User: What is the target?

Model: It is a Campylobacterales protein, or possibly one domain of it, with a ParE-like toxin domain from a type II bacterial toxin-antitoxin system.

User: I have its sequence and that of a 67-residue minibinder.

Target: MIFKEEFHPKIKSDLKQIDKGVVEKIKILHLNNILQDPCRYEPLKGSLSNLYSYHFRENKVEYRIAYEVKEETVIFYYMIGKRENLYKNIETRI

Starting binder: QSAQQAAFLAMLYAMYKKMLEQSTSPAEKKKAEKFYKQLVKEYLKNQAQQEEREKERKKEKKEEKNQ

Predicted structure:
């Protein structure tokens, strides 16, 4: 199945807060992992259980990519950032 | 899944080959080689991490089912 990728407008600012080397790996490695099997990763808890959290670690920092699979054809990315930032900010993007 | 990994690694190699073809100096070729090797290393490391996370999730589901 081929997914169309869509990004929340604030993803651009999320990426500006991340080291460029890590951003390159996000674009080449991590987004590709999600695209290949978007339902493989961990659902968020509670009222956000329709969203997924992809976890990765770079330079000993824990990162998360929050996204939703819409109508089984679209991956919508809500947020990319450090683990603690996801819990603080994700609801402002829903 | 190992097929998806092989396809992705082949894509990284194809990208590396294009960087070599576009290179105009030995220094640029050396940088391309280093970048490619680093990407392969980081990809494989991340794949191992994702497999470990997946195993932990399956272990938790199995334990809940046995309760």
């Amino acid at each position: 199945m081929i997914f169309k990728e869509e990004f929340h407008p604030k993803i651009k600012s999320d990426l500006k807060q991340i080291d460029k080397g890590v951003v390159e790996k996000i674009k080449i490695l991590h987004l590709n992992n999600i695209l290949q099997d978007p339902c493989r990763y961990e659902p968020l808890k509670g009222s956000l259980s329709n969203l997924y959290s992809y976890h990765f670690r770079e330079n000993k920092v824990e990162y998360r990519i929050a996204y939703e699979v819409k109508e089984e054809t679209v991956i919508f990315y809500y947020m990319i950032g450090k683990r603690e930032n996801l819990y603080k900010n994700i609801e402002t993007r829903i | 899944q190992s097929a998806q990994q092989a396809a992705f690694l082949a894509m990284l190699y194809a990208m590396y080959k294009k960087m070599l073809e576009q290179s105009t100096s030995p220094a640029e070729k050396k940088k391309a080689e280093k970048f490619y090797k680093q990407l392969v290393k980081e990809y494989l490391k991340n794949q191992a991490q994702q497999e470990e996370r997946e195993k932990e999730r399956k272990k938790e589901k199995k334990e809940e089912k046995n309760q």

Where is the site?

Model: It spans a helical stretch of the target from Glu24 to Gln36, a loop including Arg40, Tyr41 and Glu42, and a strand from Tyr54 to Glu58. All structures and binding effects here come from prediction, not laboratory measurement. Every edit is in the binder, and each variant is compared with the parent sequence, the best design so far.

User: Can I order phenylalanine 8 to glutamate with glutamine 50 to phenylalanine without worrying about losing binding?

Model: No, predicted binding drops. The edits put a charge in the binder's first helix and an aromatic ring in its second. Neither the starting design nor this variant docks convincingly, so contacts cannot explain the difference.

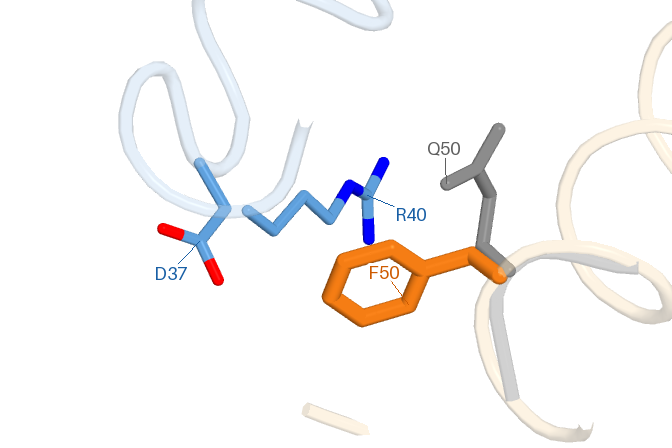
Glutamine 50 to phenylalanine near target Asp37 and Arg40, with the old binder overlaid on the new pose, the old side chain gray, the new orange and target residues blue. Each close-up shows one of several predicted models, with close polar atoms joined by dashes; some don't hold up in repeat predictions, and the text doesn't count them.

User: True or false: phenylalanine 8 to tryptophan with glutamate 51 to aspartate binds less tightly than the parent sequence.

Model: True, it is predicted to bind less tightly. Enlarging the ring and shortening the acid still leaves the binder's placement uncertain, and neither edit can be singled out.

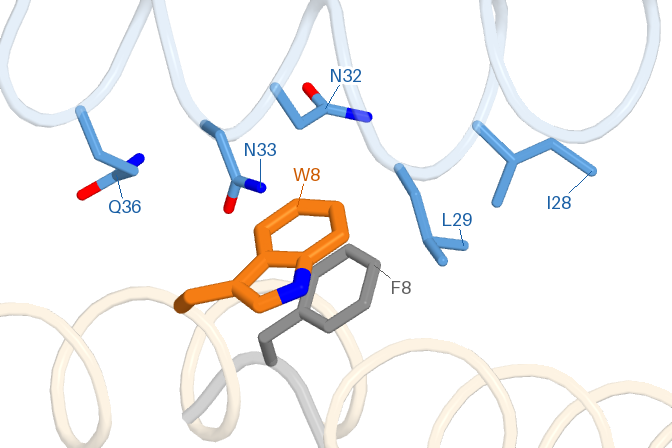
Phenylalanine 8 to tryptophan, with target Leu29, Asn32 and Asn33.

User: Predict the direction in which phenylalanine 8 to methionine shifts affinity.

Model: Upward; affinity likely rises. The binder now takes a defined position, with its Met8 resting against target Leu29 and Asn32. A flexible, nonpolar chain may fit this helical surface better than a rigid ring or a charge. This becomes the parent sequence.

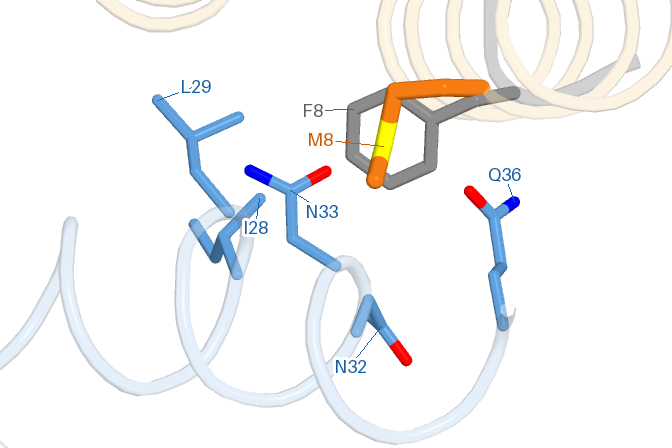
Phenylalanine 8 to methionine, with target Leu29, Asn32 and Asn33.

User: What happens to binding with leucine 12 to methionine and glutamine 38 to serine?

Model: It gets much weaker in the prediction. In the parent sequence, binder Leu12 lies against target Leu29, while binder Gln38, in the second helix, grazes target Lys25. The variant has no reliable placement. Disturbed leucine packing is plausible, but either edit could be responsible.

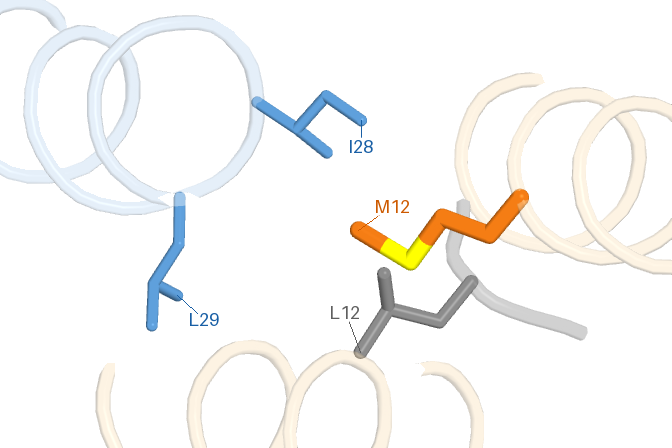
Leucine 12 to methionine, with target Ile28 and Leu29.

User: Categorise alanine 7 to phenylalanine with glutamate 42 to glutamine: affinity-enhancing, affinity-reducing or affinity-neutral.

Model: Strongly affinity-reducing, as modelled. Binder Ala7 just reaches target Gln36, and binder Glu42 lies against target Lys25, close to the like-charged target Glu58. Removing that repulsion sounds helpful, yet docking becomes uncertain. The ring may crowd the first helix, or the acid may be useful beside the lysine.

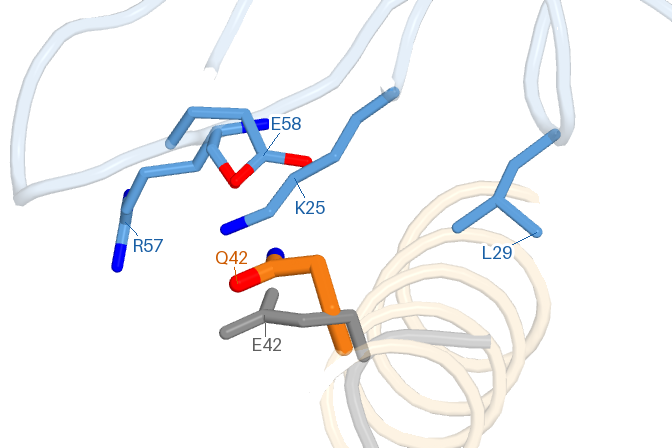
Glutamate 42 to glutamine, overlaid on the earlier pose, with target Lys25 and Glu58.

User: Can I order lysine 37 to glutamine without risking binding?

Model: No, binding likely drops sharply. Binder Lys37, in the second helix, makes no lasting contact with the target, yet the variant loses its defined binding mode. The contacts do not explain this.

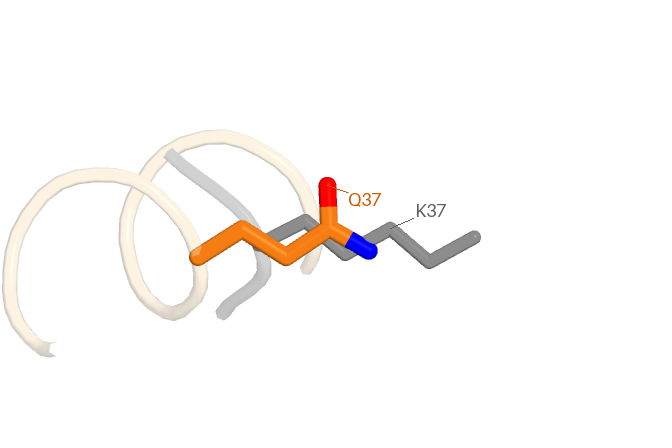
Lysine 37 to glutamine, with no target residue near enough to draw.

User: True or false: leucine 12 to phenylalanine binds less tightly than the parent sequence.

Model: True, and by a large predicted margin. This edit alone replaces the side chain that meets target Leu29, and the complex becomes uncertain. Together with the methionine variant, it suggests that leucine's branched shape matters here beyond simple hydrophobicity.

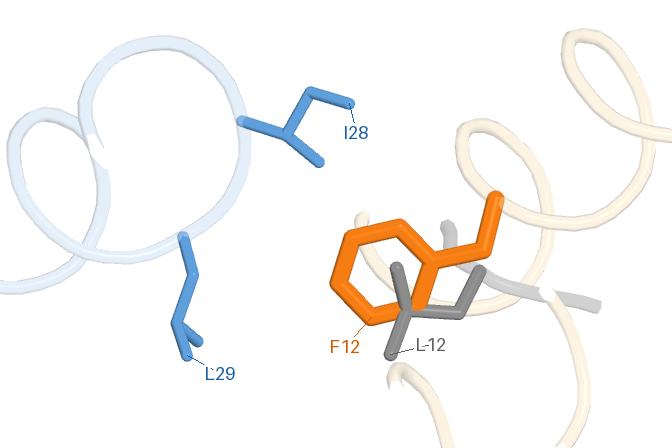
Leucine 12 to phenylalanine, with target Ile28 and Leu29.

User: Which way does affinity shift with glutamine 50 to arginine and glutamate 54 to aspartate?

Model: Steeply downward, by prediction. Binder Gln50 rests on target Tyr41 and hydrogen-bonds to the backbone of target His55, while binder Glu54 forms a salt bridge with target Arg40. The variant finds no settled position. Aspartate may be too short for that bridge, and a new arginine could repel target Arg40.

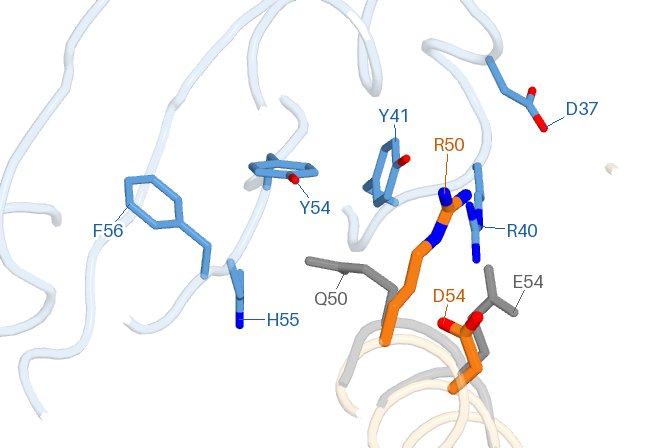
Glutamine 50 to arginine and glutamate 54 to aspartate, overlaid on the earlier pose, with target Arg40, Tyr41 and His55.

User: What happens if we go with glutamine 4 to isoleucine?

Model: Computed binding gets much weaker. Binder Gln4, near the start of the first helix, hydrogen-bonds to the backbone of target Gln36. Isoleucine's side chain cannot do that, which may be why the variant no longer docks reliably.

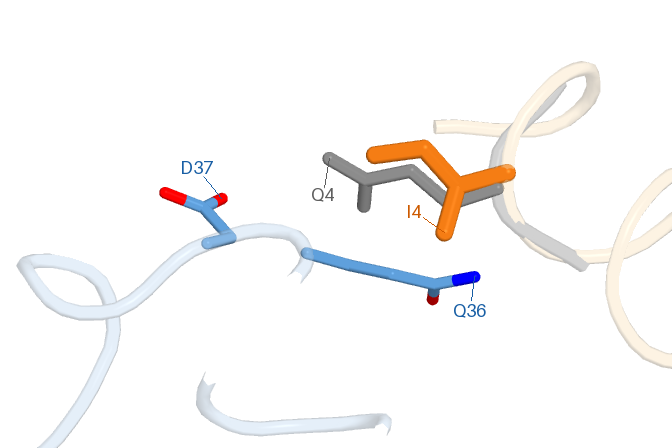
Glutamine 4 to isoleucine, overlaid on the earlier pose, with target Gln36 and Asp37.

User: Categorise glutamate 42 to tryptophan with arginine 53 to serine.

Model: Predicted to be strongly affinity-reducing. Binder Arg53 forms a salt bridge with target Glu42 and both contacts and hydrogen-bonds to target His55. Serine lacks that reach and charge, while tryptophan puts bulk where the binder's acid meets target Lys25. Either could account for the loss of a clear binding mode.

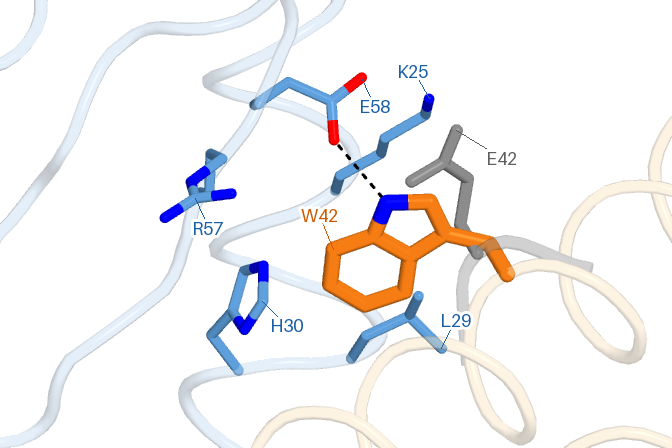
Glutamate 42 to tryptophan, with target Lys25, Leu29 and Glu58.

User: Can I safely order glutamine 49 to glutamate with lysine 61 to arginine?

Model: Yes, predicted binding improves greatly. Neither second-helix position has a steady target contact beforehand. Now binder Glu49 forms a salt bridge with target Arg57, and binder Arg53 gains a hydrogen bond to the backbone of target His55. Binder Arg61 still makes no lasting contact, so the new charge pair is the likelier cause, though it is not tested alone. Both edits enter the parent sequence.

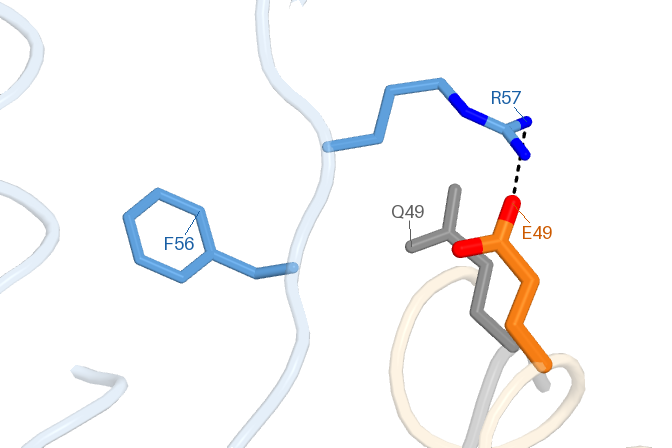
Glutamine 49 to glutamate, with target Phe56 and Arg57.

User: True or false: phenylalanine 35 to leucine with arginine 53 to tyrosine binds less tightly than the parent sequence.

Model: True; it is expected to bind far less tightly. Binder Phe35 leans on target Ile28, a contact leucine loses. Binder Tyr53 gives up the backbone hydrogen bond to target His55, lies along target His55, Phe56 and Arg57, and hydrogen-bonds to target Glu62. The binder sits differently, and these new contacts apparently do not make up for the old.

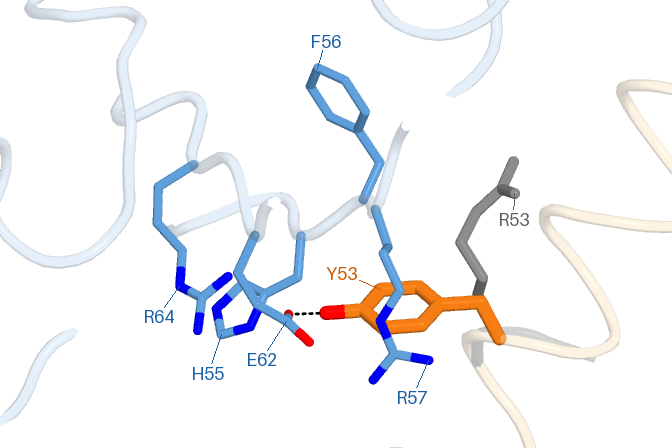
Arginine 53 to tyrosine, with the old binder overlaid on the new pose, beside target His55, Phe56, Arg57 and Glu62.

User: Predict the direction for arginine 53 to glutamine with glutamate 54 to valine.

Model: Downward; affinity likely falls a long way. The edits remove the arginine that holds target His55 and the acid paired with target Arg40, and placement becomes unreliable. Valine is also a poor helix former, which may add to the cost.

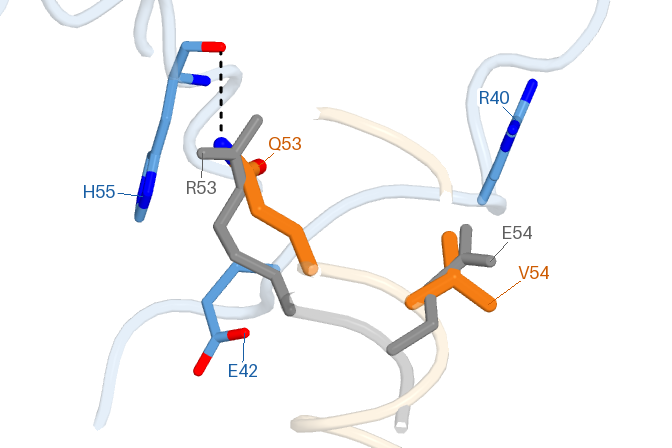
Arginine 53 to glutamine and glutamate 54 to valine, with target Arg40, Glu42 and His55.

User: What happens to binding with methionine 11 to isoleucine?

Model: It is predicted to weaken. Binder Met11, in the first helix, brushes target Ile28 and Asn32, whereas isoleucine brushes target Asn32 and Gln36. Binder Leu12 and Leu39 both lose their packing against target Leu29, so the branched side chain may nudge the helices off that patch.

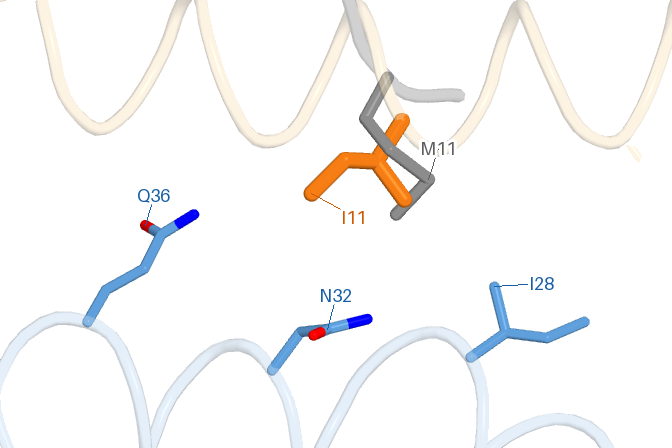
Methionine 11 to isoleucine, with target Ile28, Asn32 and Gln36.

User: Categorise glutamine 50 to histidine with arginine 53 to glutamine.

Model: Affinity-reducing, with a large computed drop. Binder His50 keeps glutamine's contacts with target Arg40 and Tyr41. Binder Gln53, however, only skims target His55 and loses the backbone hydrogen bond. That points toward the missing arginine without clearing the histidine.

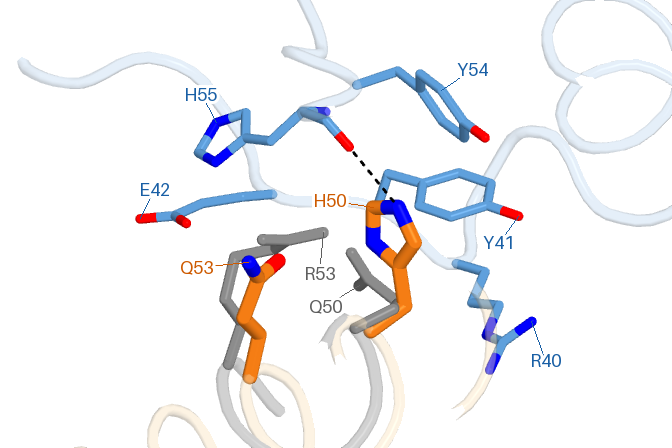
Glutamine 50 to histidine and arginine 53 to glutamine, with target Arg40, Tyr41 and His55.

User: Can I order phenylalanine 35 to histidine with glutamate 42 to arginine and keep binding?

Model: No, binding likely drops heavily, and no dependable docking emerges. Histidine makes the ring against target Ile28 more polar. Arginine might suit target Glu58, but it breaks the salt bridge that binder Glu42 makes with target Lys25 in this parent sequence.

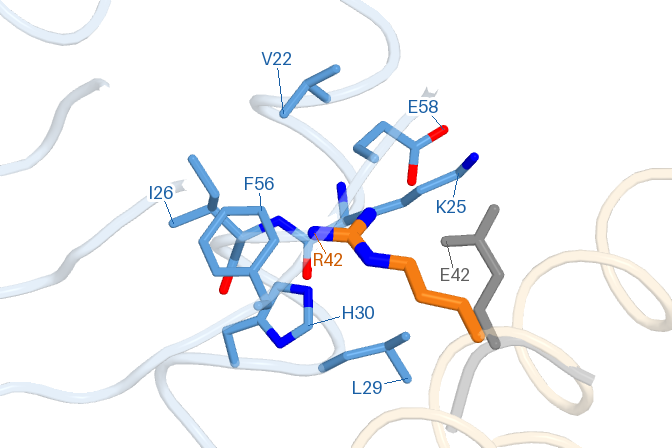
Glutamate 42 to arginine, overlaid on the earlier pose, with target Lys25, Leu29 and Glu58.

User: True or false: methionine 11 to isoleucine with glutamine 47 to glutamate binds less tightly than the parent sequence.

Model: False; it is predicted to bind more tightly. In the binder's second helix, Gln47's hydrogen bond to target Arg40 becomes a salt bridge from Glu47. Binder Gln4 gains hydrogen bonds to target Arg40, Tyr41 and the Asn33 backbone, though binder Gln50 slips off target Arg40. Binder Ile11 again only brushes target Asn32 and Gln36. Since isoleucine alone fares worse on the same parent sequence, the glutamate appears to drive the gain. Both edits carry forward.

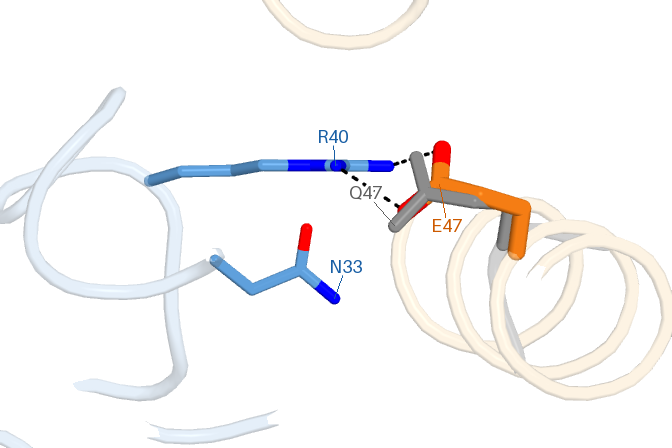
Glutamine 47 to glutamate, with target Asn33 and Arg40.

User: Which way do glutamine 50 to alanine and glutamate 54 to methionine shift affinity?

Model: Far downward, in the prediction, leaving the binder without a clear position. Alanine trims the side chain resting on target Tyr41, and methionine cannot form a salt bridge with target Arg40. Binder Glu47 evidently does not compensate for both changes.

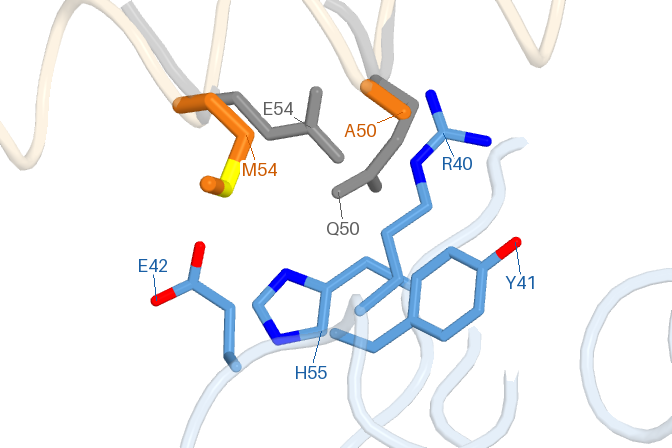
Glutamine 50 to alanine and glutamate 54 to methionine, overlaid on the earlier pose, with target Arg40 and Tyr41.

User: What happens with tyrosine 43 to histidine and arginine 53 to histidine?

Model: Modelled binding gets much weaker. Binder His43 touches target Leu29 and Asn33 as lightly as tyrosine does, but binder His53 loses the backbone hydrogen bond and hardly reaches target His55. The first helix loosens too, with binder Gln4 leaving target Asp37 and binder Ala7 and Met8 leaving target Gln36. Histidine may be too short at 53, though the edits are not separated.

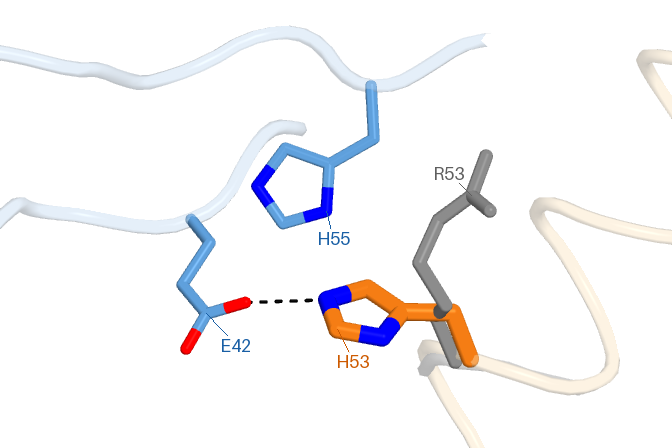
Arginine 53 to histidine, with target Glu42 and His55.

User: Which design is best overall?

Model: The one combining phenylalanine 8 to methionine, methionine 11 to isoleucine, glutamine 47 to glutamate, glutamine 49 to glutamate and lysine 61 to arginine. Its interface is confidently modelled, and its predicted binding is far better than the starting design's.

Final binder: QSAQQAAMLAILYAMYKKMLEQSTSPAEKKKAEKFYKQLVKEYLKNEAEQEEREKERKKERKEEKNQ

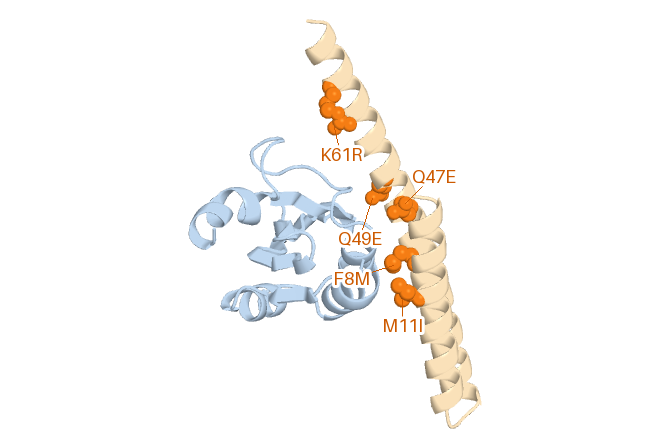
The whole final complex, with the target pale blue, the binder pale orange and side chains that differ from the start as orange spheres.

User: So what does this target want from a binder?

Model: Against the target helix, the predictions favor well-fitted nonpolar side chains: binder Met8 and Leu12 at target Leu29, and binder Met15, Phe35 and Leu39 around target Ile28. Beside them, binder Gln4 supplies hydrogen bonds to target Asn33, Arg40 and Tyr41.

Along the loop and strand, they favor complementary charges and long polar side chains. Binder Glu47 and Glu54 pair with target Arg40, and binder Glu49 with target Arg57. Binder Arg53 holds the backbone of target His55, and binder Arg57 pairs with target Glu42. Binder Gln50 rests on target Tyr41, and binder Asn46 hydrogen-bonds to target Tyr54.

They disfavor aromatic rings at binder positions 8 and 12, isoleucine at 4, and isoleucine at 11 on its own. Every variant replacing binder Glu42, Gln50, Arg53 or Glu54 also fares worse, though always with a second edit, so individual blame is uncertain. Even binder Lys37, with no steady target contact, appears best left alone.